User: The target is a universal stress protein from Deinococci.

Target sequence: MYKRILLPTDGSPCSEKALRQGLELAKTLGAQATVLYVIEDPTAHLPLLPEGVPYEVQLYEDLRRSADAALARAKEIADEVGVPVRTEQLEGLPVPAIVEAAKAYDLVVMGTHGRTGMEKLLLGSVTDGVLHRTHTPVLVVRCA

Starting nanobody, numbered sequentially along the chain: EVQLVESGGGLVQAGGSLRLSCVASGIIVEYSRLAWYRQPPGNERDWVATIRGDQTVYADSVKGRFTVSRDNAKNTLYLQMNSLEPEDTATYYCWDYLNRIWGQGTLVTVSS

Backbone model:
Amino acid sequence: MYKRILLPTDGSPCSEKALRQGLELAKTLGAQATVLYVIEDPTAHLPLLPEGVPYEVQLYEDLRRSADAALARAKEIADEVGVPVRTEQLEGLPVPAIVEAAKAYDLVVMGTHGRTGMEKLLLGSVTDGVLHRTHTPVLVVRCA
Amino acid sequence: EVQLVESGGGLVQAGGSLRLSCVASGIIVEYSRLAWYRQPPGNERDWVATIRGDQTVYADSVKGRFTVSRDNAKNTLYLQMNSLEPEDTATYYCWDYLNRIWGQGTLVTVSS
């Protein structure tokens, strides 16, 4: 029986559709729902500098603001559905972070695509990667 | 809640070695941008090293003597300190850039 449900979100319409369906399921089952936003540093591929430069401070502030906005939107959806949620944010790469987080949960609910969804693909790269790597059951919500 | 807890400090003779640990919760050490800093008695905190992904950068004063590593299963950051000198005497801190969180610090004393 599913008692702890993980709901990854990137703020996209697809992730929000999956989030809404996952929250409806959590409400029906009386399960705990946790919404997860993964903060990805876009400069991770660049050479690491000895000390932080001023723009890195602003970058991290912007990354935190984006996470806060996506999680605030998730709470609005949870209020509309009528179910409480916990929200979490972690710095990392989406696939590894979701796979690691999923170890503490009974179910992961994800959309078929994310922010960079390519309409010709059956599954987005994050959802595909999670499916290949997690042992936690995954419910995939079709977005189109 | 993000927490960083340093340990492994102590008294060591010059030329000796010591390994410091920083156990983290609320972050994933493997993917975080983290640093070691140190504060010598009566002085400001000095940057020691930064790690992100597979990249590590060091302050000139510790290059070749100090090595940063991780144990991802234990969510722990390490600082291996070799060839210690009295000038390395300080309280050592780990730092998380995204959350702007310091650990409590661990004291290293290097005797002549």

Advisor: Every structure and outcome here is predicted, and none comes from measurement.

User: What does Arg33 to Lys do in the binder's CDR1?

Advisor: It scores above the starting design and becomes the parent sequence, on which further substitutions are made. Both side chains form a salt bridge with target Glu56, but lysine rests against target Tyr60 where arginine lies against Leu48. Binder Arg100 also loses its salt bridge to target Glu61, so the contacts leave the gain unexplained.

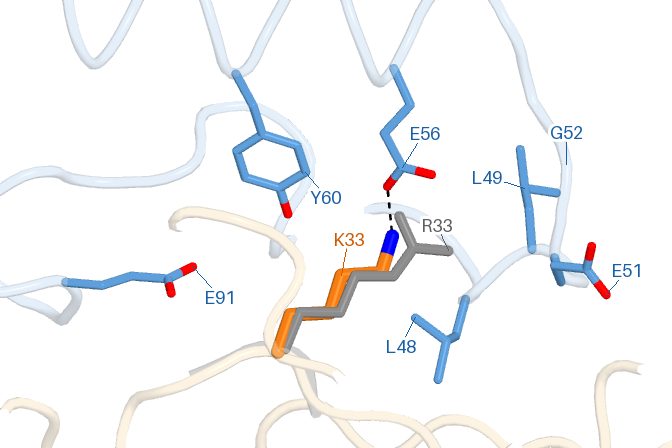
Arg33 to Lys, with the old side chain gray, the new one orange, and target residues including Leu48, Glu56 and Tyr60 blue. Here and below, any dashes link polar atoms that lie close in one sampled model; the text goes by what most predictions agree on, which may be fewer bonds.

User: What about Gly26 to Asn, also in CDR1?

Advisor: Predicted affinity hardly moves, and the parent sequence stays. Glycine has no steady contact, and asparagine only grazes target Gln89.

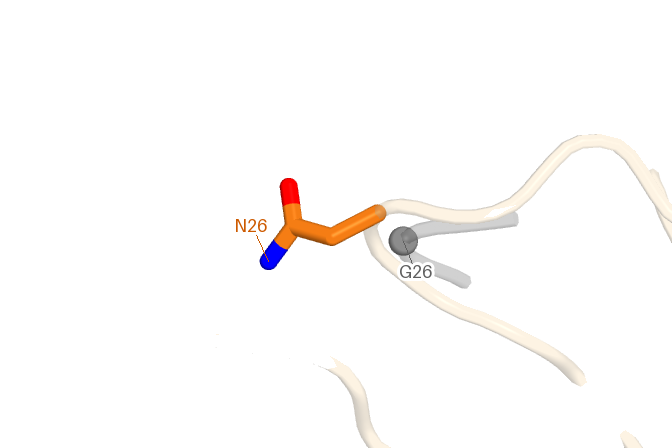
Gly26 to Asn, with no target residue near enough to draw.

User: And Ser32 to Val in the same loop?

Advisor: Predicted affinity rises, so Val32 is kept. Serine only brushes target Glu91, whereas valine packs against it. Binder Ile27 now meets Glu91 too, and binder Gly26 and Ile28 form backbone-to-backbone hydrogen bonds with it. The branched valine may settle CDR1 along this target strand, outweighing losses elsewhere, such as the salt bridge from binder Arg52 to target Asp41.

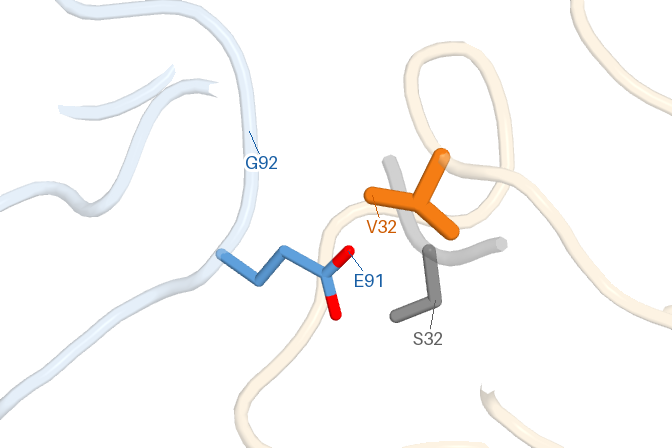
Ser32 to Val, beside target Glu91 and Gly92.

User: What happens with the reversal, Lys33 to Arg?

Advisor: It scores below the parent sequence, which keeps lysine. Either residue touches target Leu48, hydrogen-bonds to the Leu49 backbone and pairs with Glu56, so the contacts do not account for the difference.

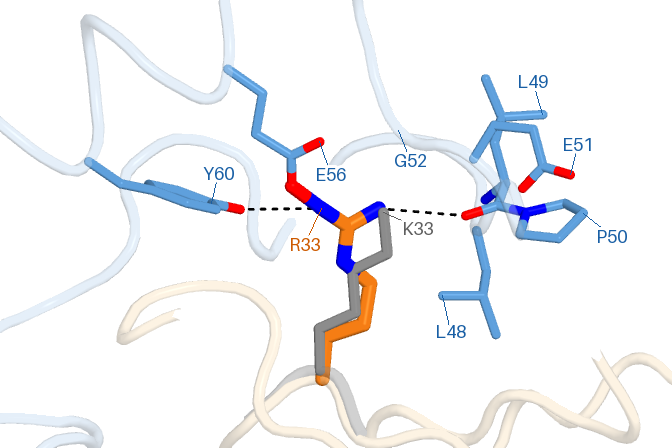
Lys33 to Arg, near target Leu48, Leu49 and Glu56.

User: How does Arg52 to Glu fare in CDR2?

Advisor: Predicted affinity falls sharply, and arginine stays. Arginine donates hydrogen bonds to the backbone of Ala44 and Leu46 in a target loop. Glutamate still lies against target Ala44 and Leu48, but cannot donate those bonds and brings a negative charge near target Asp41. Both effects probably hurt, and binder Lys33 also loses its salt bridge to target Glu56.

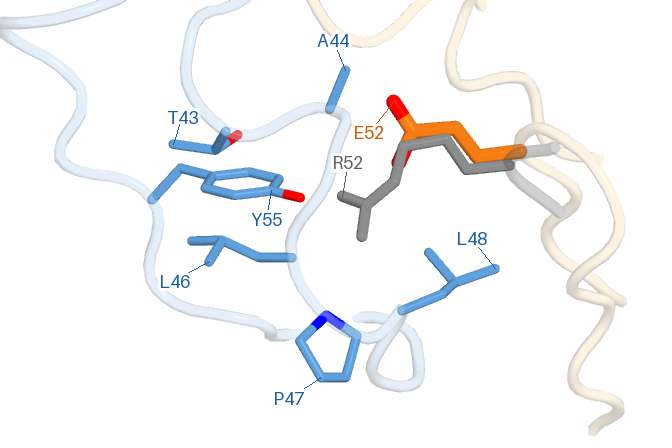
Arg52 to Glu, beside target Ala44, Leu46 and Leu48.

User: What does Gly26 to Trp do?

Advisor: It scores about level with the parent sequence and is not kept. The backbone bond to target Glu91 persists, and the ring adds packing on target Glu88 and Leu90. Neighboring CDR1 residues both gain and lose contacts, so the changes may cancel.

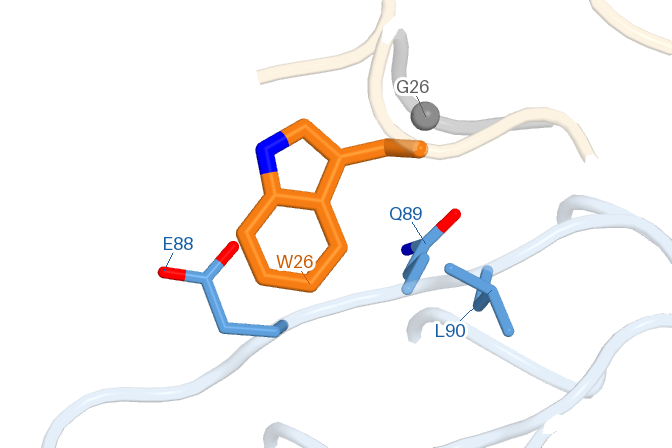
Gly26 to Trp, alongside target Glu88, Gln89 and Leu90.

User: In CDR3, what about Leu98 to Ser?

Advisor: This trial scores far below the parent sequence, so leucine remains. Leucine nestles among target Ile39, Asp41, Tyr60 and Glu91, while its backbone hydrogen-bonds to target Arg64. The serine variant cannot be placed reliably, leaving its contacts unknown. A small polar side chain plausibly fails to fill that space.

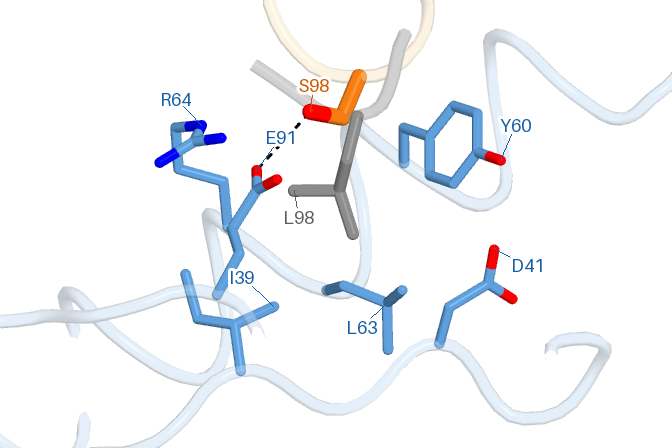
Leu98 to Ser, with target Ile39, Asp41, Tyr60, Arg64 and Glu91.

User: And next door, Asn99 to Arg?

Advisor: Predicted affinity is essentially unchanged, and the parent sequence stands. A hydrogen bond to target Glu91 gives way to one with Gln89 on the same strand, apparently an even trade.

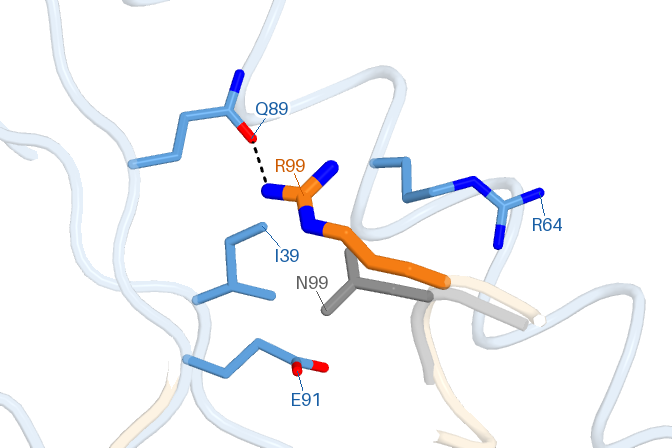
Asn99 to Arg, near target Gln89 and Glu91.

User: What comes of Arg52 to Trp?

Advisor: A large fall in predicted affinity rules it out. Tryptophan spreads over target Asp41, Thr43, Ala44 and Leu48, but loses the hydrogen bonds to the Ala44 and Leu46 backbone. Glutamate loses them too, which suggests that they matter more than extra packing.

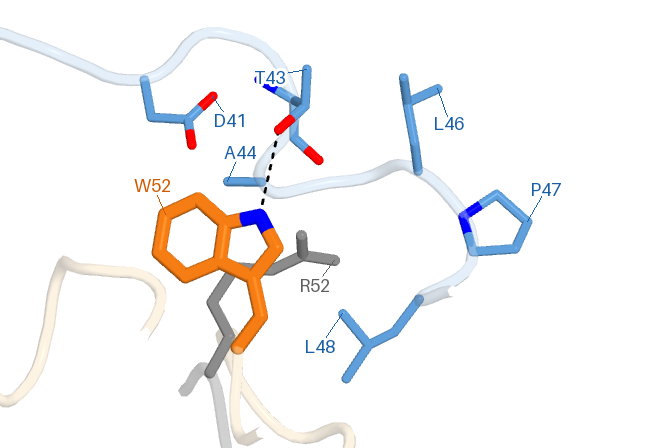
Arg52 to Trp, with target Asp41, Thr43, Ala44, Leu46 and Leu48.

User: How about Asn99 to Phe?

Advisor: Phenylalanine scores above asparagine and joins the parent sequence. It gives up the hydrogen bond to target Glu91 and instead packs against that residue and target Ile39. Covering nonpolar surface on these strands seems more useful than the polar contact made by asparagine or arginine.

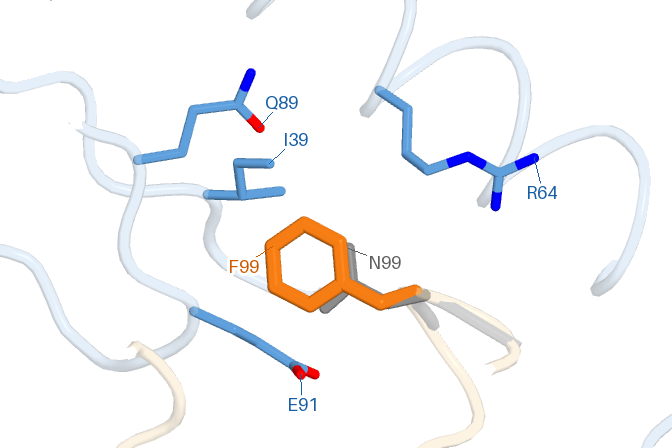
Asn99 to Phe, among target Ile39, Arg64, Gln89 and Glu91.

User: What if Lys33 to Arg comes together with Tyr97 to Phe in CDR3?

Advisor: Predicted affinity rises, and both substitutions are carried forward. Arg33 keeps the contacts with target Leu48 and Glu56 and adds a hydrogen bond to Tyr60. Binder residue 97, now lacking its hydroxyl, loses a bond to the target Pro50 backbone and shifts from Tyr60 to Glu51. In the binder framework, Tyr37 and Trp47 also close onto target Glu51, and Trp47 bonds to the Pro50 backbone.

Arg33 alone scores below an earlier parent sequence, but Phe97 is not tried alone, so the credit belongs to the pair.

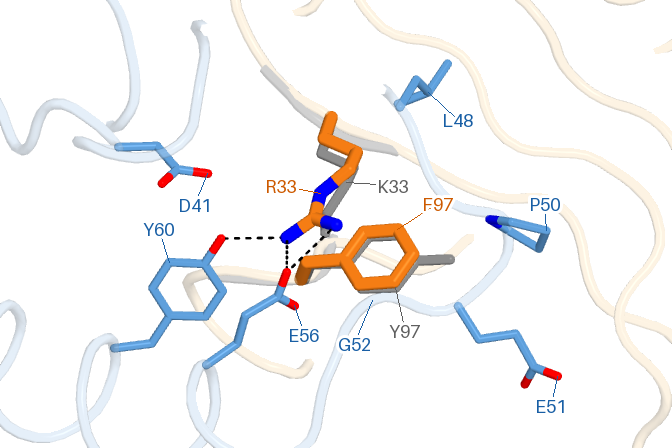
Lys33 to Arg and Tyr97 to Phe, with target Leu48, Pro50, Glu51, Glu56 and Tyr60.

User: What does Arg100 to Ala do in CDR3?

Advisor: The two score about the same, and arginine stays. It only skims target Val57 and Arg64, and alanine just reaches Arg64, so there appears to be little to lose.

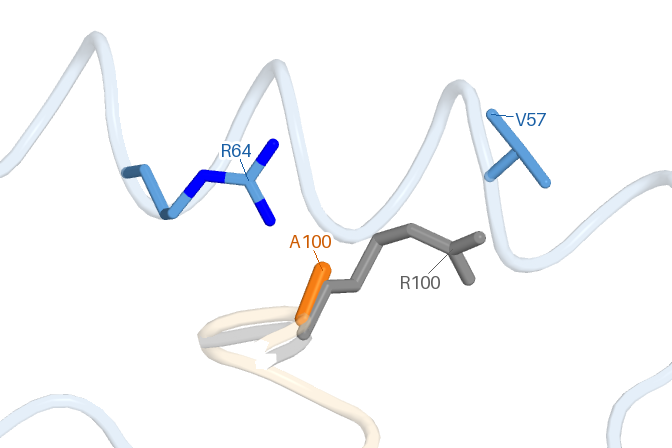
Arg100 to Ala, near target Val57 and Arg64.

User: And Leu98 to Phe?

Advisor: Predicted affinity falls steeply, and the substitution is dropped. The ring keeps most of leucine's contacts and the backbone bond, losing target Asp41 while reaching Leu63 and Arg64 on a target helix. The contacts alone do not explain so large a fall, though the bigger, flatter side chain may fit poorly.

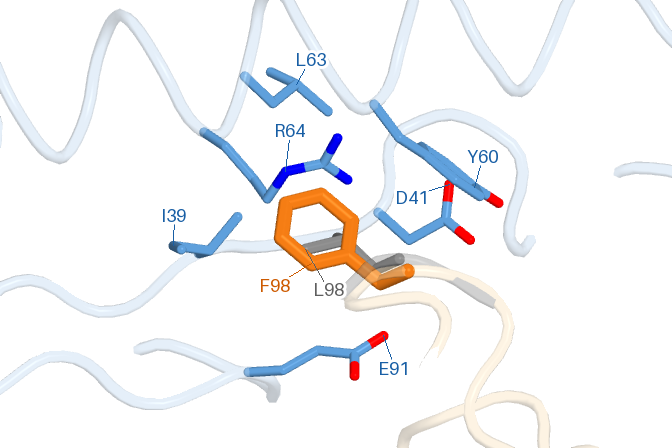
Leu98 to Phe, among target Ile39, Asp41, Tyr60, Leu63 and Arg64.

User: What about Leu98 to Pro?

Advisor: It scores far below the parent sequence, which retains leucine. Proline preserves the backbone bond to target Arg64 but no longer reaches Ile39, and binder Tyr37 loses its hold on target Glu51. With serine and phenylalanine also faring badly, the site seems to select for leucine's size and shape.

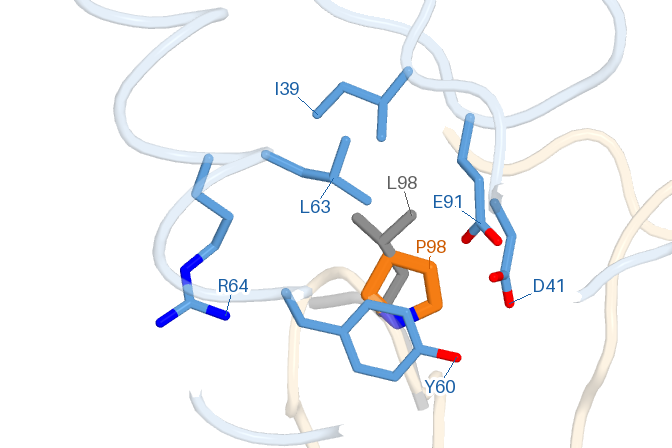
Leu98 to Pro, with target Ile39, Asp41, Tyr60 and Arg64.

User: How does Arg52 to Leu turn out?

Advisor: Predicted affinity falls, so arginine remains. Leucine maintains the packing on target Ala44 and Leu48, but its side chain cannot hydrogen-bond to the loop backbone. Binder Arg33 also switches its salt bridge from target Glu56 to Asp41. The missing backbone bonds are common to all three replacements, making them the likeliest cause.

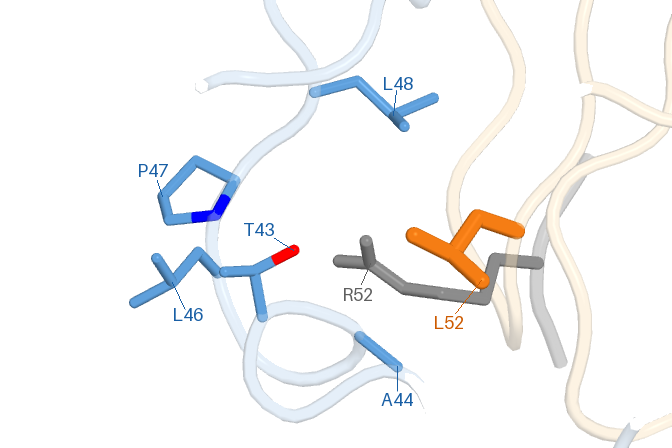
Arg52 to Leu, beside target Ala44, Leu46 and Leu48.

User: What does Phe99 to Tyr change?

Advisor: Predicted affinity holds steady, and the parent sequence keeps phenylalanine. Both rings sit against target Ile39, Arg64, Gln89 and Glu91. Tyrosine adds a hydrogen bond to Gln89 without evident benefit, suggesting that the ring does the work.

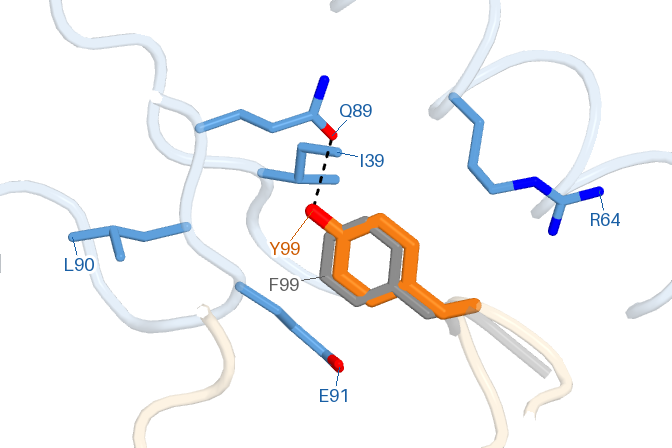
Phe99 to Tyr, among target Ile39, Arg64, Gln89 and Glu91.

User: And Ile28 to Tyr together with Tyr31 to Asn, in CDR1?

Advisor: The pair scores far below the parent sequence, and neither is kept. Tyr28 retains the backbone bond to target Glu91 and the contact with Ala97, but trades Gly92 for Leu90 and Glu100. Asn31 still touches target Leu93 but loses Pro96. Extra bulk at 28, the lost ring at 31, or both could be responsible.

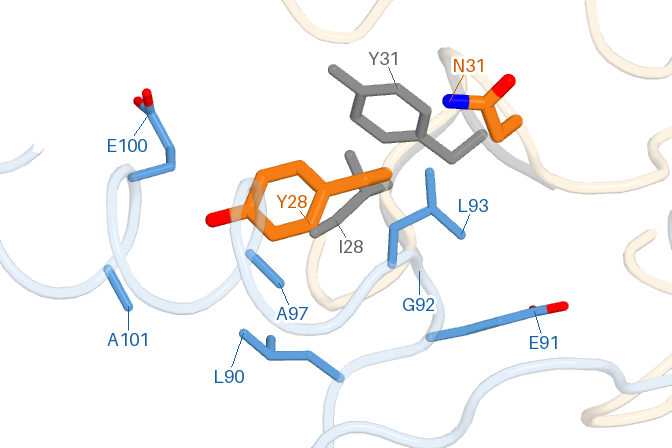
Ile28 to Tyr and Tyr31 to Asn, with target Leu90, Glu91, Gly92, Leu93, Ala97 and Glu100.

User: Which design is best overall?

Advisor: The one carrying Ser32 to Val, Tyr97 to Phe and Asn99 to Phe, with position 33 back at its original arginine. It scores far above the starting design, and its interface is predicted with confidence.

Final sequence: EVQLVESGGGLVQAGGSLRLSCVASGIIVEYVRLAWYRQPPGNERDWVATIRGDQTVYADSVKGRFTVSRDNAKNTLYLQMNSLEPEDTATYYCWDFLFRIWGQGTLVTVSS

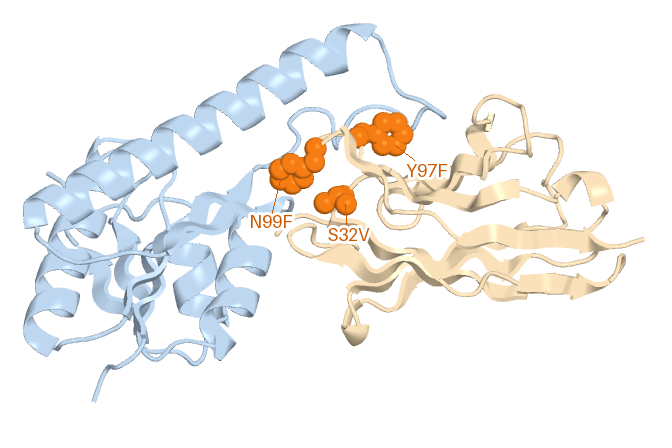
The final complex, with the target pale blue, the binder pale orange and side chains that differ from the start as orange spheres.

User: What does this target want from a binder?

Advisor: The predictions favor two anchors on the binder: Leu98, fitted between target Ile39 and Tyr60, and Arg52, donating hydrogen bonds to the backbone of target Ala44 and Leu46. Around target Glu91, they favor valine at binder position 32, an aromatic ring at 99 and backbone pairing with CDR1. Binder Arg33 and Phe97 are favored together, engaging target Glu56, Tyr60 and Glu51, with framework Tyr37 and Trp47 also against Glu51.

They argue against serine, proline or phenylalanine at binder position 98, acidic or hydrophobic replacements at 52, and exchanging Ile28 and Tyr31 together for tyrosine and asparagine. Binder positions 26 and 100 tolerate the substitutions tried without gaining from them. Added contacts alone do not reliably raise predicted affinity, which appears to depend more on matching side-chain shape and preserving hydrogen bonds to the target's backbone.